# Shaping a nanobody interface against archaeal initiation factor 2β

The starting design is a 116-residue nanobody modelled against archaeal translation initiation factor 2 subunit beta. All structures and changes in binding described here come from computation, not experiment.

Target sequence: MEGLRLNNYDALLNRAMAGLTRPGSSGERFEMPKAIVSVIGARTIVNNFADVADRLNRDPHHVLKYLAKEMATAGSFESGKGYFQGKFSRETINRLVEAYTNRFVICPVCKRPDTKVERKERLSFLVCEACGARSSILTT

Starting nanobody: QLQLVESGGGLVQAGGSMRLSCAASGTISGILMGWHRQAPGKQRELVAKILDSNTKYDDSVKGRFTISRDNTKNTVYLQMNSLKVEDTAVYYCAAREWSPPVYDYWGQGTQVTVSS

Predicted complex (target, then binder):
Amino acid sequence: MEGLRLNNYDALLNRAMAGLTRPGSSGERFEMPKAIVSVIGARTIVNNFADVADRLNRDPHHVLKYLAKEMATAGSFESGKGYFQGKFSRETINRLVEAYTNRFVICPVCKRPDTKVERKERLSFLVCEACGARSSILTT
Amino acid sequence: QLQLVESGGGLVQAGGSMRLSCAASGTISGILMGWHRQAPGKQRELVAKILDSNTKYDDSVKGRFTISRDNTKNTVYLQMNSLKVEDTAVYYCAAREWSPPVYDYWGQGTQVTVSS
């Protein structure tokens, strides 16, 4: 193919983007972030909540809302920590972070984590920066 | 894949008590477990759910029913006290596993009949 086409430029850009295995990282293997959890009284604290959200390249309030809803409890985010009413194990928190990641971060087409959420009107889309797929996100 | 088997149902007099058990074929630690029921001609409805030590109940059963779990036996229980005729239903154990792929798992149900 002669150099006539936007396709050659897009293919080069897509190859460069395919080297990203973490949101915002080049060439690194994606690892599921692990929560550091303390249970104090009748409350659960995720001490590294900001870091967890950052490693997913997501708004910590979006992650918090999902977790609180699935835990059927109240939650808040302050000073980099997530606070939840009730006693929840580290295993439970990490399973929910994994569930969030698979639903809102992992591309359903190519299975890579190189994605972002775009909102249009009242709809949300998962846009994969590795393969270009756009997928609707269904609310639960 | 997780298989759920309910037991403990049967006939009981109004005001009586009964305990249902749900045996799971694998670990239930960190998994949302619940009991649902379906009366004849009605839709299936949530009765109680438990995640770790946190429980939630339908208003119609609060104070009468208690959900609990034993993770070492992979078993969930529903203790039903002060039973009423309107509690008559098929009771189903359910699980939601959040690891990918995400599935809902159901038992085959156990009949509970409360006689006046």
């Amino acid at each position: 193919m002669e150099g006539l086409r936007l396709n050659n430029y897009d293919a080069l850009l897509n190859r460069a983007m395919a080297g990203l295995t973490r949101p915002g990282s080049s060439g690194e293997r994606f690892e599921m972030p692990k929560a550091i959890v303390s249970v104090i009284g009748a409350r659960t604290i995720v001490n590294n909540f900001a870091d967890v959200a950052d490693r997913l390249n997501r708004d910590p309030h979006h992650v918090l809302k999902y977790l609180a809803k699935e835990m059927a409890t109240a939650g808040s985010f302050e000073s980099g920590k997530g606070y939840f009413q009730g006693k929840f194990s580290r295993e439970t928190i990490n399973r929910l972070v994994e569930a969030y990641t698979n639903r809102f971060v992992i591309c359903p087409v190519c299975k890579r984590p190189d994605t972002k959420v775009e909102r249009k009107e009242r709809l949300s889309f998962l846009v994969c920066e590795a393969c270009g797929a756009r997928s609707s996100i269904l609310t639960t | 894949q997780l298989q759920l088997v309910e037991s403990g149902g049967g006939l009981v007099q109004a005001g009586g008590s009964m305990r249902l058990s749900c045996a799971a074929s694998g670990t239930i630690s960190g998994i949302l477990m619940g009991w649902h029921r379906q009366a004849p001609g009605k839709q299936r409805e949530l009765v109680a759910k438990i995640l770790d030590s946190n429980t939630k109940y339908d208003d119609s059963v609060k104070g009468r029913f208690t959900i609990s779990r034993d993770n070492t036996k992979n078993t969930v229980y529903l203790q039903m006290n002060s039973l009423k005729v309107e509690d008559t239903a098929v009771y189903y154990c359910a699980a939601r596993e959040w690891s990918p792929p995400v599935y809902d798992y159901w038992g085959q149900g156990t009949q509970v009949t409360v006689s006046s």

Residues are numbered sequentially along each chain, without an antibody numbering scheme. In the nanobody's CDR2, L51, D52 and N54 gather around target F88, while K56 rests against target A72. In CDR1, S29 hydrogen-bonds to target E91. CDR3 lays W98, S99 and P100 along a helical stretch of the target, from R95 to N102.

Each variant is compared with its parent, the best design so far. All mutations are in the nanobody.

## CDR2 around target F88

N54W reduces predicted binding. In the parent, N54 lies against target G86 and F88 and hydrogen-bonds to the backbone of K87. Tryptophan's long double ring may fit this loop poorly, but the variant cannot be placed reliably on the target, so the cause is uncertain. N54 stays.

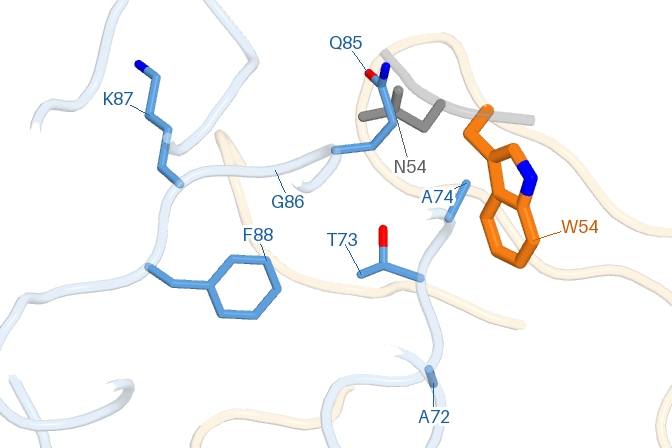
N54W near target G86, K87 and F88, with the old side chain in gray, the new one in orange and target residues in blue. Here and below, any dashes link polar atoms that lie close in one sampled model; the text follows the consensus of the predictions, so the two can differ.

With L51I, predicted binding also falls. L51 nestles against target M71, F88 and T92, a largely nonpolar patch. The variant gives no dependable pose to inspect. Since isoleucine matches leucine in size but branches closer to the backbone, shape probably matters here as well as hydrophobicity.

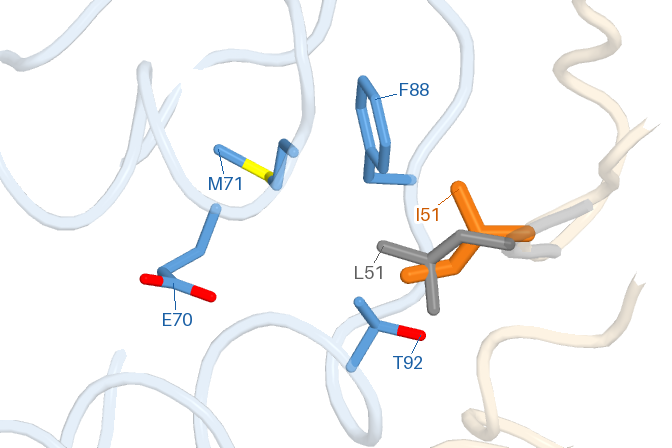
L51I beside target E70, M71, F88 and T92.

L51P+S99T lowers predicted binding too. It alters both the leucine on that patch and the serine that hydrogen-bonds to target R95, and the resulting complex is poorly defined. Proline could distort CDR2, but neither mutation is tested alone, so neither can be blamed. The starting design remains the parent.

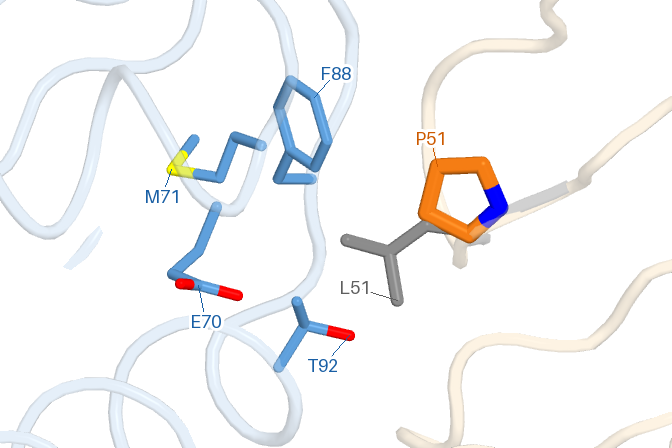
L51P, with the variant superimposed on the parent's pose, near target E70, M71, F88 and T92.

## CDR1 beside target S89 and T92

G30N improves predicted binding. Glycine has no side chain and only grazes target E91, T92 and R95. Asparagine hydrogen-bonds to target S89 and T92 and lies against E91 and T92, so its amide appears to engage an underused polar surface. Elsewhere, nanobody K56 gains a hydrogen bond to the backbone of target A72. This variant becomes the parent.

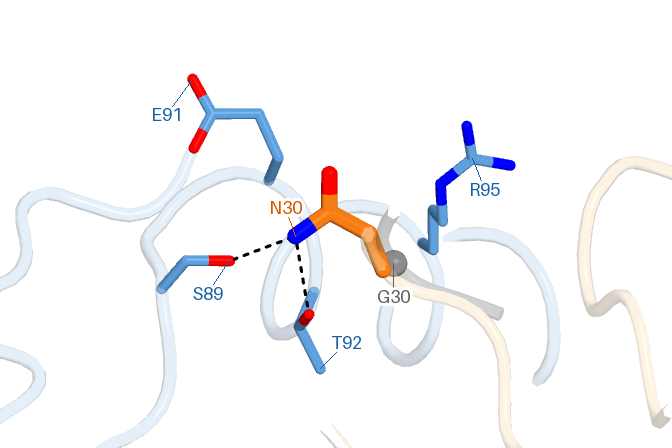
G30N beside target S89, E91, T92 and R95.

## The CDR2 and CDR3 contact patches

N54S leaves predicted binding essentially unchanged. Serine still touches target F88 but gives up G86 and the bond to the K87 backbone. Nanobody K49 and S53 pick up contacts with target A72 and K87, respectively, while nanobody W98 loses touch with target R95. These shifts may roughly cancel, and the parent keeps N54.

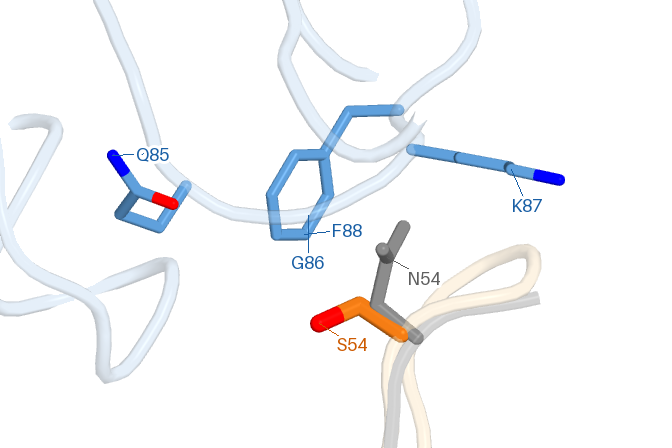
N54S, with the parent superimposed on the variant's pose, near target Q85, G86, K87 and F88.

For W98H, predicted binding is reduced. The parent's tryptophan hydrogen-bonds to target E70 and spreads over E70, R95, L96 and A99. Histidine is smaller and more polar, so it may suit this partly hydrophobic surface less well, though no trustworthy pose is available to confirm that.

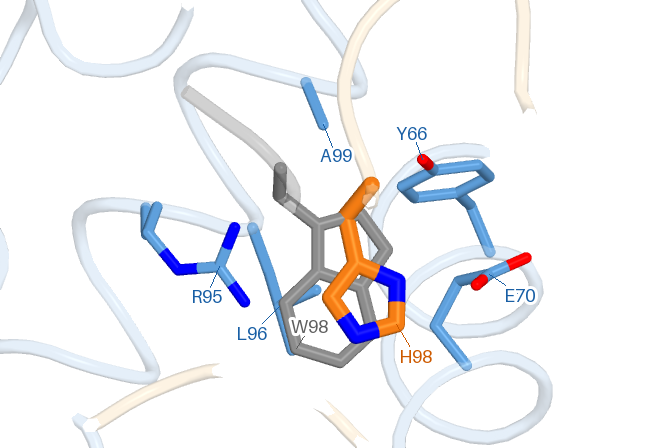
W98H among target Y66, E70, R95, L96 and A99.

L51W sharply reduces predicted binding. Leucine's fit against target M71, F88 and T92 gives way to an uncertain placement of the nanobody. Tryptophan is plausibly too large for a site where even isoleucine fares worse. The parent still carries only G30N.

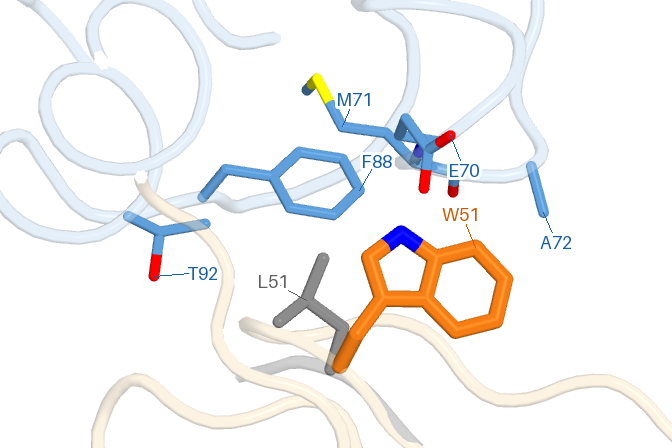
L51W, with the variant superimposed on the parent's pose, near target M71, A72, F88 and T92.

## CDR1 and CDR2 on either side of target S89

N30Y raises predicted binding and is carried forward. Asparagine's hydrogen bonds to target S89 and T92 disappear, and the tyrosine lies against S89, E91 and R95. Long charged side chains have nonpolar stems on which a ring can rest, which may explain the gain. Nanobody E97 also forms a salt bridge with target R95, although nanobody D52 loses its packing against target T92.

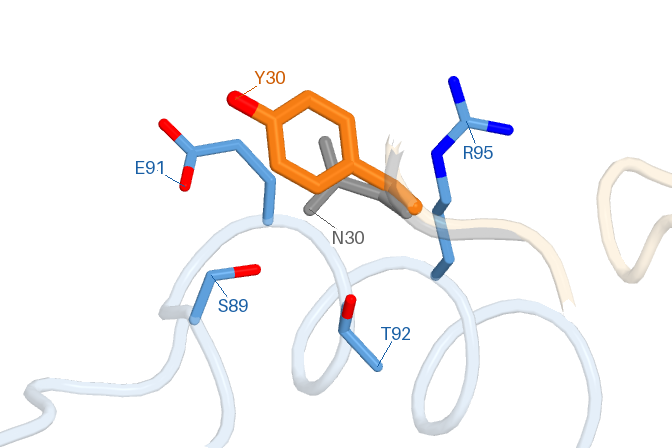
N30Y beside target S89, E91, T92 and R95.

With N54Y+K56T, predicted binding improves, and both mutations enter the parent. Y54 keeps the contacts with target G86 and F88 and trades the K87 backbone bond for packing and a hydrogen bond at T73. A single ring tipped with a hydroxyl may suit this space in a way tryptophan does not. Position 56 only brushes target A72 before and after. The contacts point toward Y54, but this variant cannot separate the two mutations.

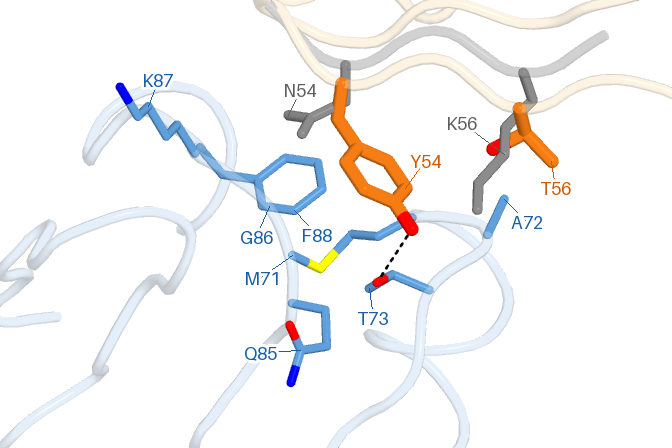
N54Y+K56T near target A72, T73, G86, K87 and F88.

Y30G causes a large drop in predicted binding. It removes the ring that covers target S89, E91 and R95, and no reliable pose emerges. Lost packing is a likely cause, though the contacts do not explain why the starting design finds a pose with this same glycine.

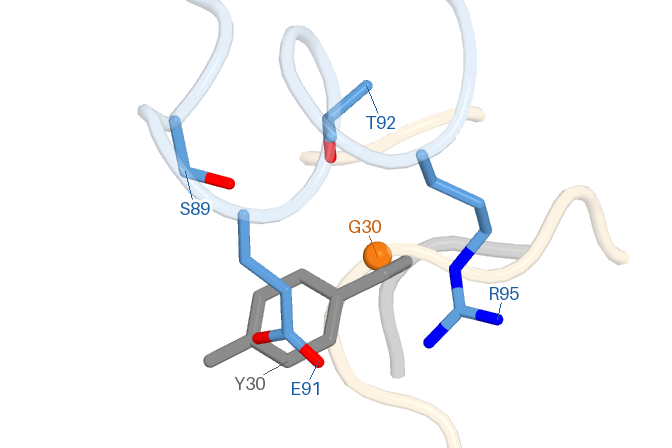
Y30G beside target S89, E91, T92 and R95.

Y30A+Y54S greatly reduces predicted binding. A30 still touches target E91, T92 and R95, while S54 keeps only F88, losing T73 and G86. A hydrogen bond from nanobody S29 to target E91 and packing of nanobody D52 against target S89 do not compensate. The small side chains probably bury less surface, but each mutation's share of the loss is unknown.

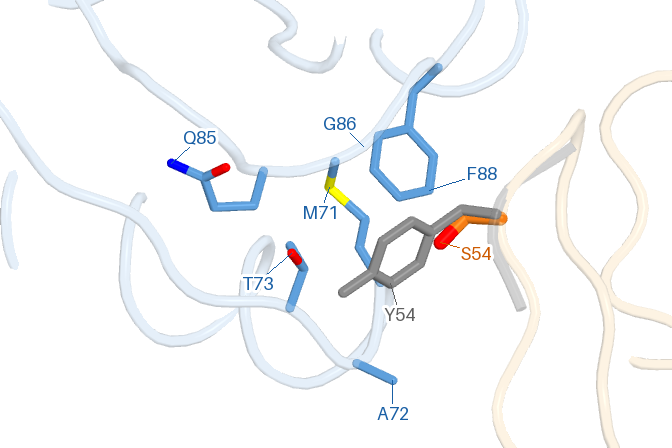
Y54S near target T73, G86 and F88.

After D52N, predicted binding is much weaker. D52 sits against target F88 and hydrogen-bonds to the S89 backbone and the S89 and T92 side chains. Asparagine removes the charge and replaces an accepting oxygen with a donating NH2 group, which could upset this network. That remains an inference, because the variant's position is unresolved. The parent retains Y30, D52 and Y54.

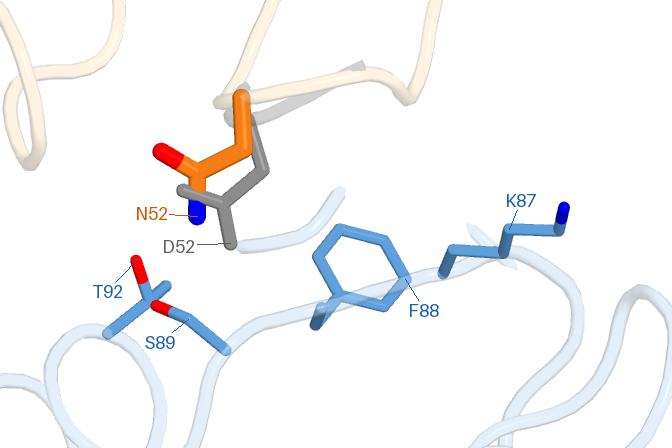
D52N, with the variant superimposed on the parent's pose, near target K87, F88, S89 and T92.

## Around target R95 and T73

W98F improves predicted binding and joins the parent. Phenylalanine gives up the hydrogen bond to target E70 and the contact with A99, but stays against E70 and L96 and adds R95. Nanobody D52 also regains its packing against target T92. Read alongside W98H, this suggests that a well-fitted nonpolar ring matters more here than a hydrogen-bond donor.

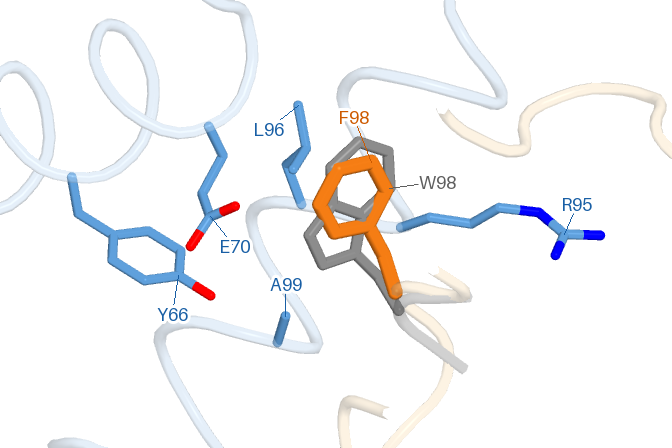
W98F among target Y66, E70, R95, L96 and A99.

Y30S cuts predicted binding steeply. The parent's tyrosine rests on target E91 and R95. Serine keeps R95 and hydrogen-bonds to T92, but loses E91, and nanobody S99 loses its bond to target R95. A small polar residue apparently cannot replace the ring's broad surface, and Y30 stays.

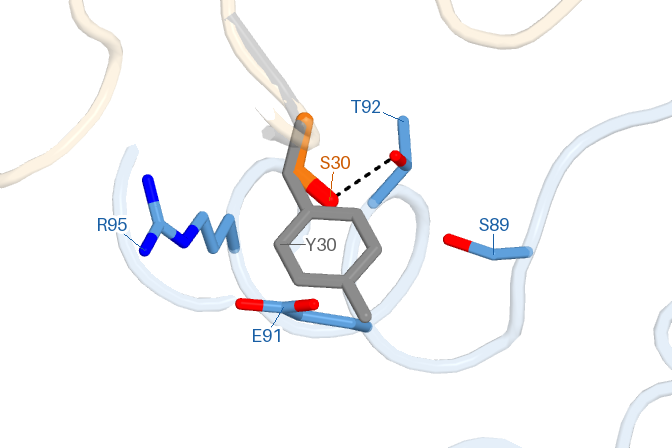
Y30S, with the parent superimposed on the variant's pose, near target S89, E91, T92 and R95.

Y54N reduces predicted binding and is not kept. Asparagine touches only target F88, losing G86 and T73 without recovering its original bond to K87. Because nanobody T56 stays in place, this variant shows that the tyrosine makes its own contribution to the prediction.

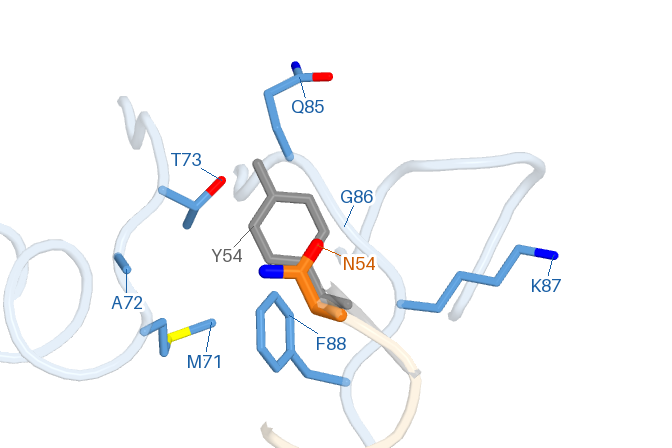
Y54N near target T73, G86, K87 and F88.

## The whole interface

The best design is G30Y+N54Y+K56T+W98F. Its predicted binding is greatly improved over the start, and its interface is modelled with confidence.

Final nanobody: QLQLVESGGGLVQAGGSMRLSCAASGTISYILMGWHRQAPGKQRELVAKILDSYTTYDDSVKGRFTISRDNTKNTVYLQMNSLKVEDTAVYYCAAREFSPPVYDYWGQGTQVTVSS

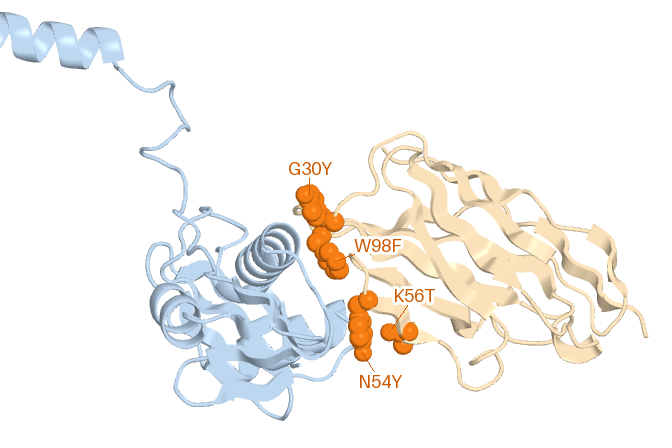
The final complex, with the target in pale blue, the nanobody in pale orange and side chains that differ from the start as orange spheres.

The predictions favor a CDR2 that keeps leucine at 51, against target M71, F88 and T92, and aspartate at 52, bonded to target S89 and T92. Around this core they favor aromatic rings: tyrosine at 30 on target E91 and R95, tyrosine at 54 reaching target T73, and phenylalanine at 98 against target E70, R95 and L96.

In the final model, nanobody R96 and E97 form salt bridges with target E70 and R95, respectively. Nanobody S99 bonds to target R95, and P100 rests on target E98 and N102. None of these nanobody residues, nor T56, is tested alone.

The predictions argue against shrinking either tyrosine, placing tryptophan at 51 or 54, or putting histidine at 98. At the core, they disfavor even the close substitutions L51I and D52N.